The surface this antibody Fv covers is largely acidic, with a helical face on one side and a stretch of strand and loop on the other. It belongs to an HTH HARE-type domain-containing protein from Salinicola, and the sequence here may be just one domain of that protein.

Target sequence: MTILTFPQHNRVDLMQLTLGVLGNGPASAEDISEILAKKGYHGFSAEGVEQAIDGLRRNGYPIESDGDVYWLGDSPKGAA

Starting design: VH: QVQLKQSDAELVKPGASVKISCKASGYSFTKSAIHWVKQKPEQGLDWIGYIYPEYGIIKYNEKFKDKVTLTADKSSSTASMHLNSLTSEDSAVYFCKRRDGPRNYWGQGTTLTVSS VL: DILMTQSHKFMSTSVGDRVSITCKASQDIKENLAWYQQKPGRSPKVLIYSATRRQTGVPDRFTGSGSGTDFTLTISNVQSEDLTDYFCQQTGKSNSTFGVGTKLELK

Computed backbone of the complex, before any changes:
Amino acid sequence: MTILTFPQHNRVDLMQLTLGVLGNGPASAEDISEILAKKGYHGFSAEGVEQAIDGLRRNGYPIESDGDVYWLGDSPKGAA
Amino acid sequence: QVQLKQSDAELVKPGASVKISCKASGYSFTKSAIHWVKQKPEQGLDWIGYIYPEYGIIKYNEKFKDKVTLTADKSSSTASMHLNSLTSEDSAVYFCKRRDGPRNYWGQGTTLTVSS
Amino acid sequence: DILMTQSHKFMSTSVGDRVSITCKASQDIKENLAWYQQKPGRSPKVLIYSATRRQTGVPDRFTGSGSGTDFTLTISNVQSEDLTDYFCQQTGKSNSTFGVGTKLELK
Repeated sequence: MTILTFPQHNRVDLMQLTLGVLGNGPASAEDISEILAKKGYHGFSAEGVEQAIDGLRRNGYPIESDGDVYWLGDSPKGAA
Repeated sequence: QVQLKQSDAELVKPGASVKISCKASGYSFTKSAIHWVKQKPEQGLDWIGYIYPEYGIIKYNEKFKDKVTLTADKSSSTASMHLNSLTSEDSAVYFCKRRDGPRNYWGQGTTLTVSS
Repeated sequence: DILMTQSHKFMSTSVGDRVSITCKASQDIKENLAWYQQKPGRSPKVLIYSATRRQTGVPDRFTGSGSGTDFTLTISNVQSEDLTDYFCQQTGKSNSTFGVGTKLELK
């Protein structure tokens, strides 16, 4: 019996949606969850958003935090 | 240049209400949260809450939720804090602040004095 | 709420000295701590965020250290303009809390 698996679109969508929110400005994971729900993307908890942020960091996005608020950091390479 | 310009000092009687305003310039007002902080003399700072204007998100420290109402007017780039039922315990300097990544921007502070 | 304790309300020093200001959290806050400087009649100025990271424009003589519950702001080669108030802040919860401050004074 062949088991069919479907792609997990939710995780890719959440990482991209989270990146979109952080591209607009700093936000907490709770704020991101609430923002996404207001946009019709329900079922993403603050914990799920934090997991998505971990995934974004593993993919090289320079996301920084002060423990509450997340933001896209500047590139570490200077002008030269 | 990012600036947060707060309204002038207030002297009010107990039981009154007051509005303290924070006008932003030099950045897109709606794209970050505006936080409010209370400072009494010889005491630490107390976080009051924030408003995130673009998304209509408002959060309060439970300690202040019955004292304070936060609003924002996008057309004038102004965040406001309304304090009700004033007592001498509300006498303090109040700051608005904004975080833009690693940078922090603070208003100059508004002194509120509640005196009979 | 997380209680932030600065054990010394006042500390005396001399220009050119090295001084360390401490802050203790009532529970583990990892590296989620900021240090502020505040001059009389002025708003707070952030010096250090994430326990150890200097804010842009802050002189190298300001160094943050610690994690978990015990944190230190060290000022090497103290300057006269450094003789003012310093606060810590835990930044890991939306209900953020502050230390009551340490005033650095001329000996």

H: and L: mark the binder's heavy and light chains, numbered sequentially along each chain rather than by an antibody scheme; residues without a prefix are the target's. The structures and the effect of every mutation are inferred from computation, not measured. Each round mutates the template, the best design so far.

## Round 1: H:G56D

Q: What happens when H:G56D adds an acid to CDR-H2?

A: Computed binding stays about level. The glycine has no steady contact with the target, and the aspartate only grazes K38. Although their charges are opposite, no salt bridge forms.

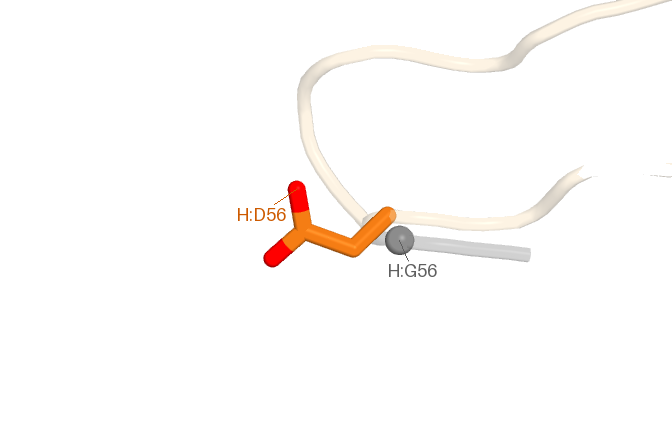
Close-up of H:G56D with no target residue near enough to draw; in close-ups, old side chains are gray, new ones orange and target residues blue. These views use one predicted model apiece and draw its polar contacts as dashes; only those that persist from model to model count as bonds in the text.

## Round 2: L:S94K

Q: How does L:S94K, a lysine in CDR-L3, fare?

A: It is predicted to be harmless, with no real gain. The serine makes no lasting contact, whereas the lysine lies against E30 and forms a salt bridge with it. H:K59 also pairs with E30. Exposed charge pairs compete with water, which may be why these add so little. The template keeps its serine.

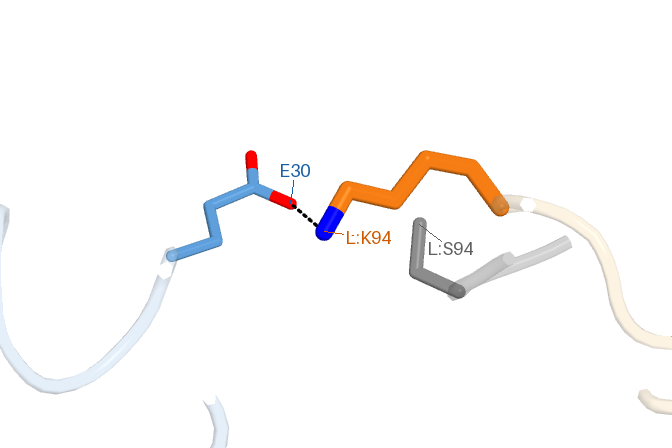
L:S94K with target E30, the old binder laid onto the new pose.

## Round 3: H:Y55P

Q: What does H:Y55P do in CDR-H2?

A: The prediction is essentially a tie. The tyrosine hydrogen-bonds to N24 and rests on I35; proline gives up that bond but sits against I35 and K38. Nearby, H:Y52 trades its bond to the P26 backbone for one to D31 and also meets I35, while H:I57 leaves D31. This rearrangement may offset the loss. The tyrosine stays.

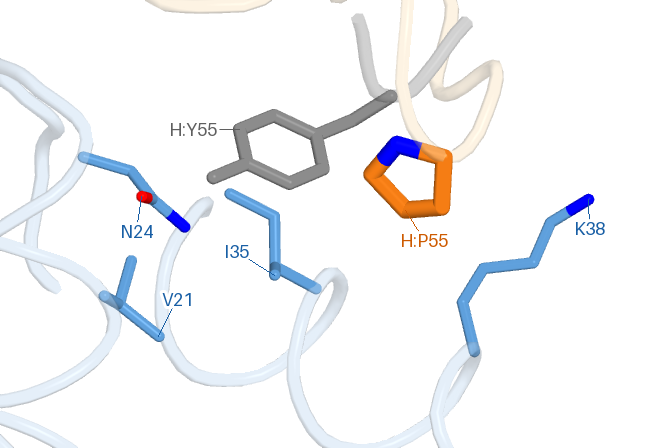
H:Y55P among target V21, N24, I35 and K38.

## Round 4: H:Y55W

Q: What about a larger ring at the same position, H:Y55W?

A: Tryptophan comes out behind in the prediction. It keeps the I35 contact and reaches K39, but the hydrogen bond to N24 goes, and H:K31 stops resting against N24. Unlike proline, it brings no new contacts from H:Y52, so the loss plausibly goes unrepaid.

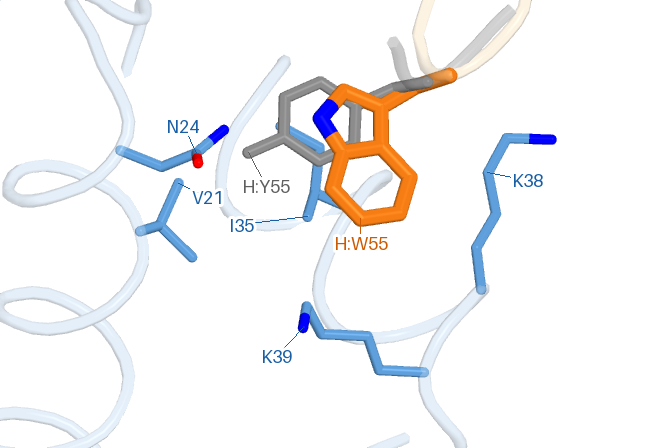
H:Y55W with target V21, N24, I35, K38 and K39.

## Round 5: H:Y55K

Q: And if H:Y55K puts a positive charge there?

A: Computed binding goes down sharply. The variant cannot be placed on the target with confidence, so there are no new contacts to compare with the tyrosine's. A charge may sit poorly beside hydrophobic I35 and the target's own K38 and K39.

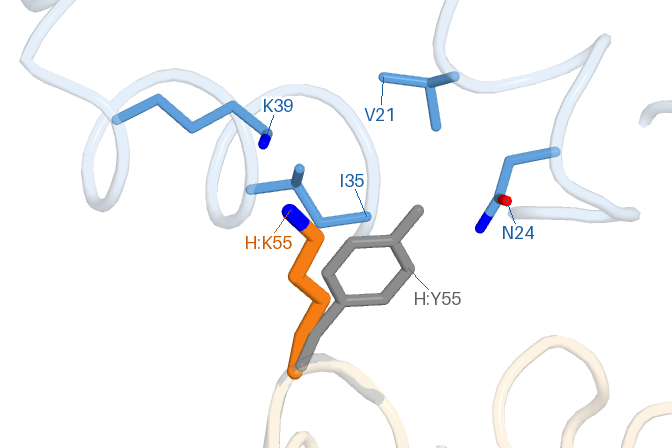
H:Y55K laid onto the earlier design's pose, with target V21, N24, I35 and K39.

## Round 6: L:G92L

Q: How does L:G92L affect CDR-L3?

A: The mutation is predicted to be harmful. Glycine brushes G67 and D68, while leucine holds no steady contact at all. This polar target loop seems to offer a greasy side chain nothing to bury itself against.

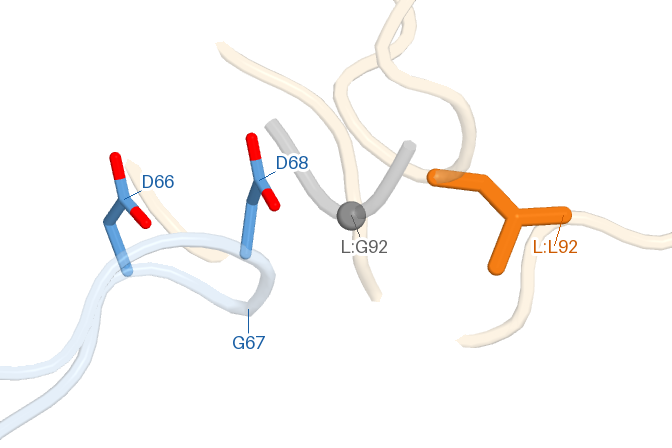
L:G92L beside target D66, G67 and D68.

## Round 7: L:G92Q

Q: What does a polar side chain, L:G92Q, do in that spot?

A: Computed binding hardly moves. Glutamine keeps a faint touch on G67, though not on D68. The position evidently has room for more than glycine, and an amide that is comfortable in water may suit it better than leucine does. The template is unchanged.

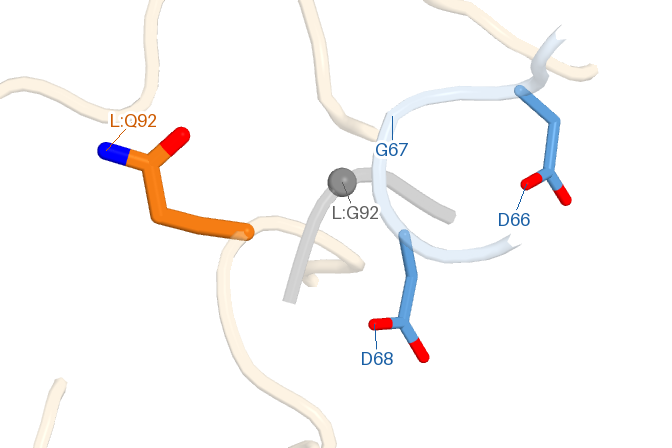
L:G92Q next to target D66, G67 and D68.

## Round 8: L:S94I

Q: What follows from the hydrophobic mutation L:S94I?

A: Computed binding goes down. Where serine has no steady partner, isoleucine just skims E30, and a salt bridge gained elsewhere, between L:R53 and E64, does not rescue the design. Since serine and lysine are both tolerated here, the likely drawback is a nonpolar group facing an acid.

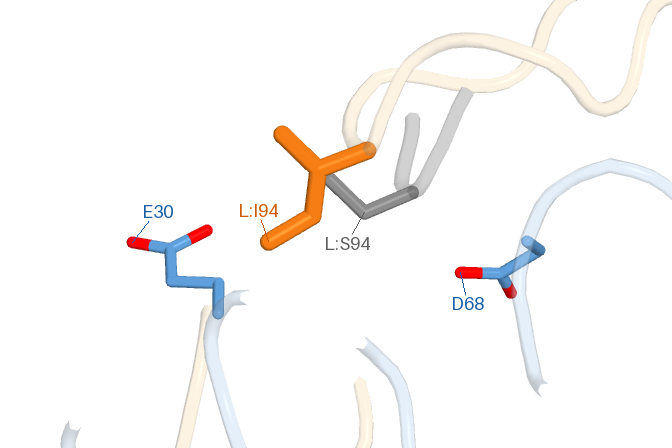
L:S94I with target E30 and D68.

## Round 9: H:R99K

Q: What happens when H:R99K swaps one basic residue for another in CDR-H3?

A: It comes out ahead in the prediction. Lysine preserves the arginine's salt bridge with D66 and adds packing against V69. The slimmer side chain may fit this loop more closely, offering its charge to the acid and its hydrocarbon stem to the valine. H:R99K is carried forward in the new template.

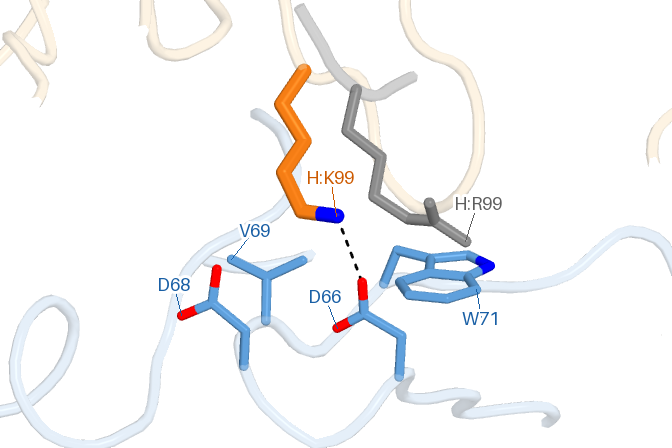
H:R99K among target D66, D68, V69 and W71.

## Round 10: L:G92Q

Q: How does L:G92Q behave on the template carrying H:K99?

A: It is predicted to make little difference. Glycine here only brushes G67; glutamine lightly touches D66, G67 and D68, and both L:N32 and L:T91 settle against D66. The extra contacts bring no clear benefit, so glycine remains.

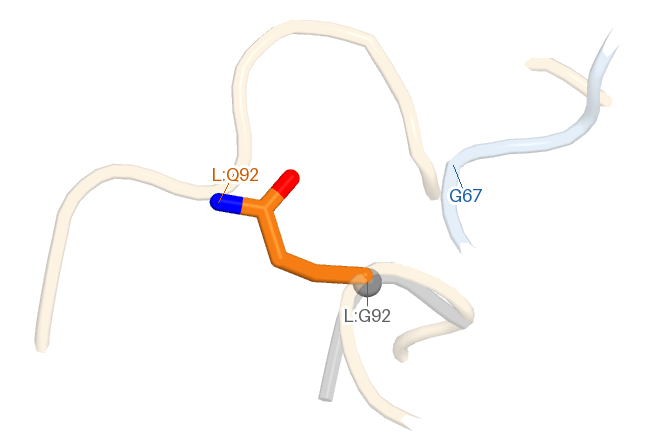
L:G92Q with target G67.

## Round 11: L:S50D

Q: What does L:S50D do in CDR-L2?

A: It is predicted to be very harmful. Serine hydrogen-bonds to the backbone of S65, but aspartate barely reaches S65 and D66. The backbone-to-backbone bond between L:T91 and D68 disappears too. Repulsion from this acidic stretch probably compounds the loss of the serine's hydroxyl.

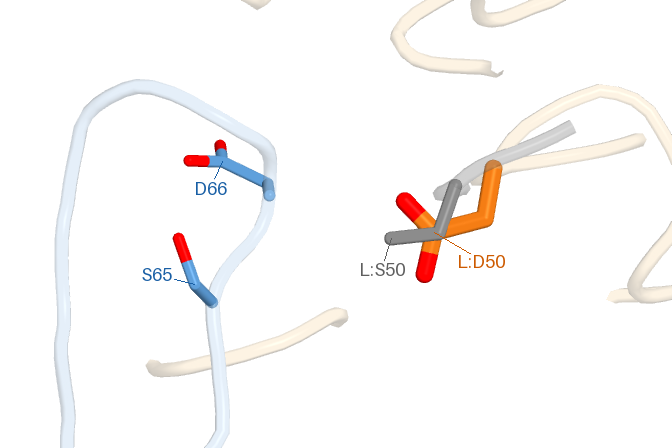
L:S50D beside target S65 and D66.

## Round 12: H:Y50N

Q: How does the shorter side chain of H:Y50N fare in CDR-H2?

A: It falls far behind in the prediction. Tyrosine both hydrogen-bonds to D31 and lies against it, while asparagine, apparently too short, makes no steady contact. H:I57 also loses D31. H:K59 picks up a salt bridge with that acid, but this does not make up the difference.

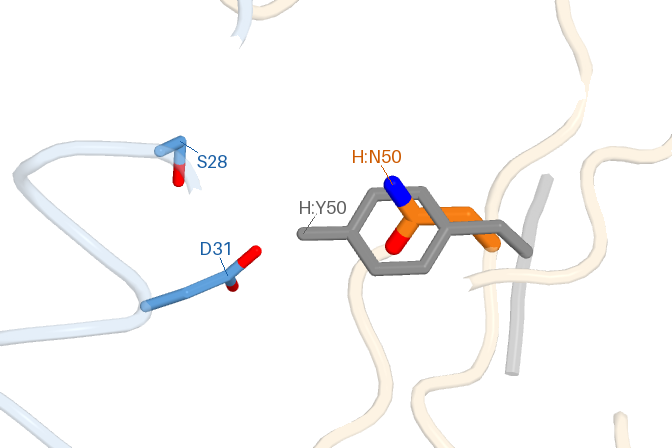
H:Y50N with target S28 and D31.

## Round 13: H:P102D

Q: What is the effect of H:P102D in CDR-H3?

A: Computed binding goes down steeply. Aspartate still lies against W71, as proline does, and H:K99 now meets W71 too, while H:K31 loses the hydrogen bond to N24 that it makes in this template. These shifts alone hardly explain so large a drop. Proline's nonpolar ring likely suits the tryptophan better than a charge does, and it may also hold the loop in shape.

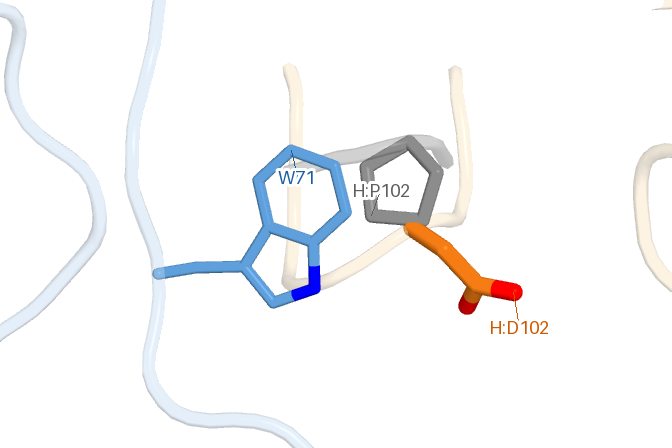
H:P102D against target W71.

## Round 14: H:Y55D

Q: What happens when H:Y55D places an acid beside the target's helix?

A: The variant ends up far behind in the prediction. Aspartate retains the I35 contact and gains a backbone hydrogen bond with K38, but loses the tyrosine's bond to N24. H:K31 also loses its N24 bond. H:Y52 moves from P26 to D31, and H:K59 pairs with D31 as H:I57 leaves it.

Much of this resembles the harmless proline rearrangement, which points to the side chain itself. With lysine also faring badly, charge of either sign appears unwelcome against I35.

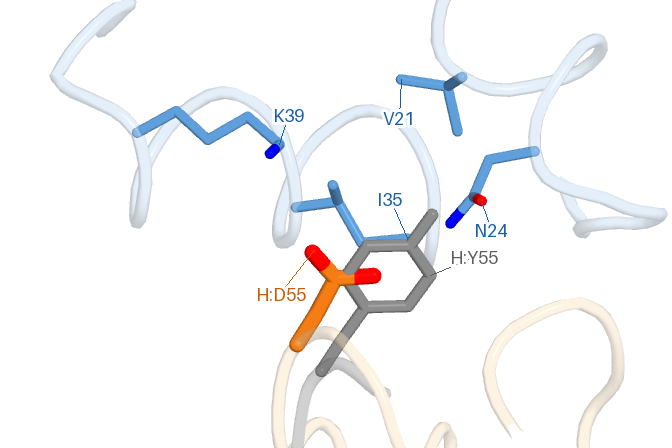
H:Y55D among target V21, N24, I35 and K39.

## Round 15: H:Y50K

Q: How does H:Y50K compare with the template's tyrosine?

A: Computed binding is about the same. A salt bridge to D31 replaces the tyrosine's hydrogen bond and packing. H:Y52 gains contact with D31, H:I57 shifts from D31 to K38, and H:K99 pairs with D68, while H:K31 lets go of N24. Set beside asparagine, this suggests that reaching D31 with a polar tip matters more than having a ring. The template keeps its tyrosine.

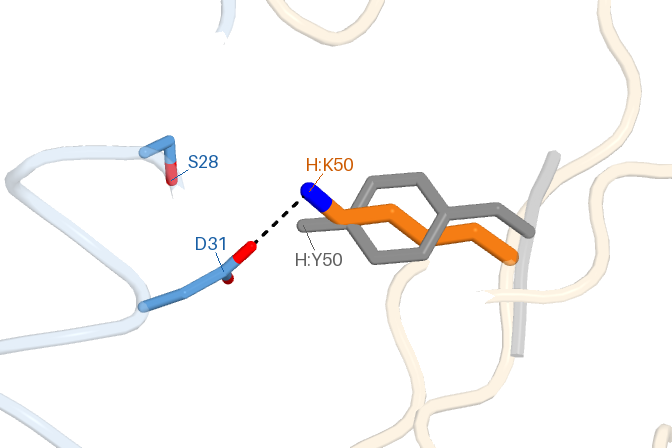
H:Y50K with target S28 and D31.

## Round 16: L:T91H

Q: What does L:T91H change in CDR-L3?

A: It comes out even in the prediction. Threonine hydrogen-bonds to the D66 backbone, and its own backbone bonds to that of D68. Histidine instead lies across D66, G67 and D68, so broader packing seems able to stand in for those bonds. Threonine is retained.

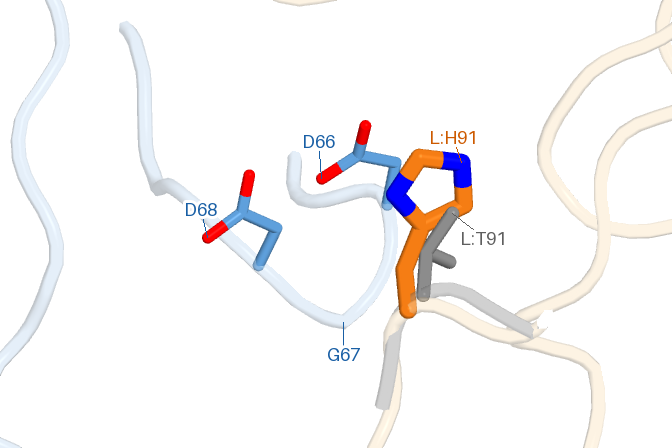
L:T91H along target D66, G67 and D68.

## Round 17: H:D100S

Q: What comes of removing an acid from CDR-H3 with H:D100S?

A: This is predicted to be harmful. Aspartate only grazes P26, serine has no steady contact, and H:K99 gains a salt bridge with D68. The contacts do not explain the decline; the aspartate may help to shape its own loop.

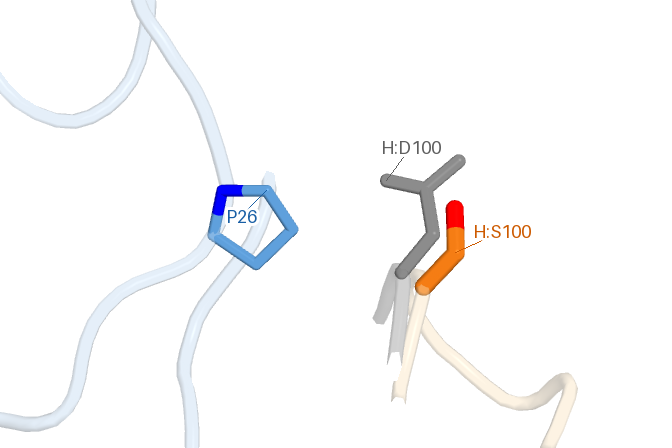
H:D100S near target P26.

## Round 18: L:S94K

Q: How does L:S94K fare on the template carrying H:K99?

A: Computed binding goes up, and the mutation is kept. Neither serine nor lysine touches the target steadily here, so direct contacts cannot account for the gain. Longer-range attraction to the acidic surface is one possibility. The same mutation is neutral in round 2, so its predicted value seems to depend on the rest of the design.

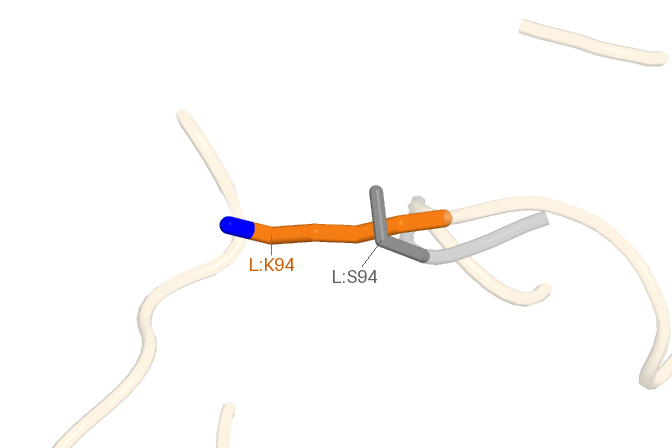
L:S94K, with no target residue near enough to draw.

## What the target wants

The best design overall combines H:R99K/L:S94K. It comes out far ahead of the start in the prediction, with a confidently modelled interface.

Final design: VH: QVQLKQSDAELVKPGASVKISCKASGYSFTKSAIHWVKQKPEQGLDWIGYIYPEYGIIKYNEKFKDKVTLTADKSSSTASMHLNSLTSEDSAVYFCKRKDGPRNYWGQGTTLTVSS VL: DILMTQSHKFMSTSVGDRVSITCKASQDIKENLAWYQQKPGRSPKVLIYSATRRQTGVPDRFTGSGSGTDFTLTISNVQSEDLTDYFCQQTGKKNSTFGVGTKLELK

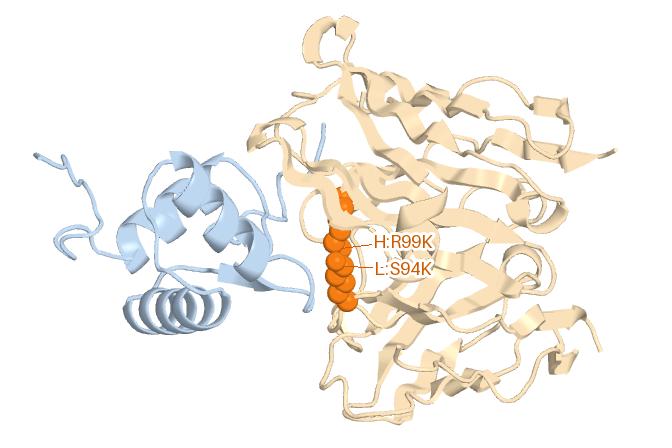
The whole final complex, with the target pale blue, the binder pale orange and the side chains that differ from the start as orange spheres.

On the helical face, the predictions favor a long side chain at H:50 that can bond to D31, either tyrosine or lysine. Against I35, they favor tyrosine or proline at H:55, with tryptophan behind and charged residues far behind. H:K31 at N24, H:Y52 at P26, H:I57 across D31, E34 and I35, and H:K59 paired with E30 and E34 complete this side, though none is tested by mutation.

On the strand and loop, they favor lysine at H:99 for D66 and V69, proline at H:102 against W71, and serine at L:50 for the S65 backbone. Threonine or histidine serves at L:91. The untested L:N32, L:Y49 and L:R53 add contacts with the D66–G67 loop, W71 and E64, respectively.

At the edges, the predictions favor keeping H:D100, using glycine or glutamine at L:92, and placing lysine at L:94 alongside H:K99. They disfavor aspartate at H:55, H:102 and L:50, a side chain too short to reach D31 at H:50, and greasy residues at L:92 and L:94.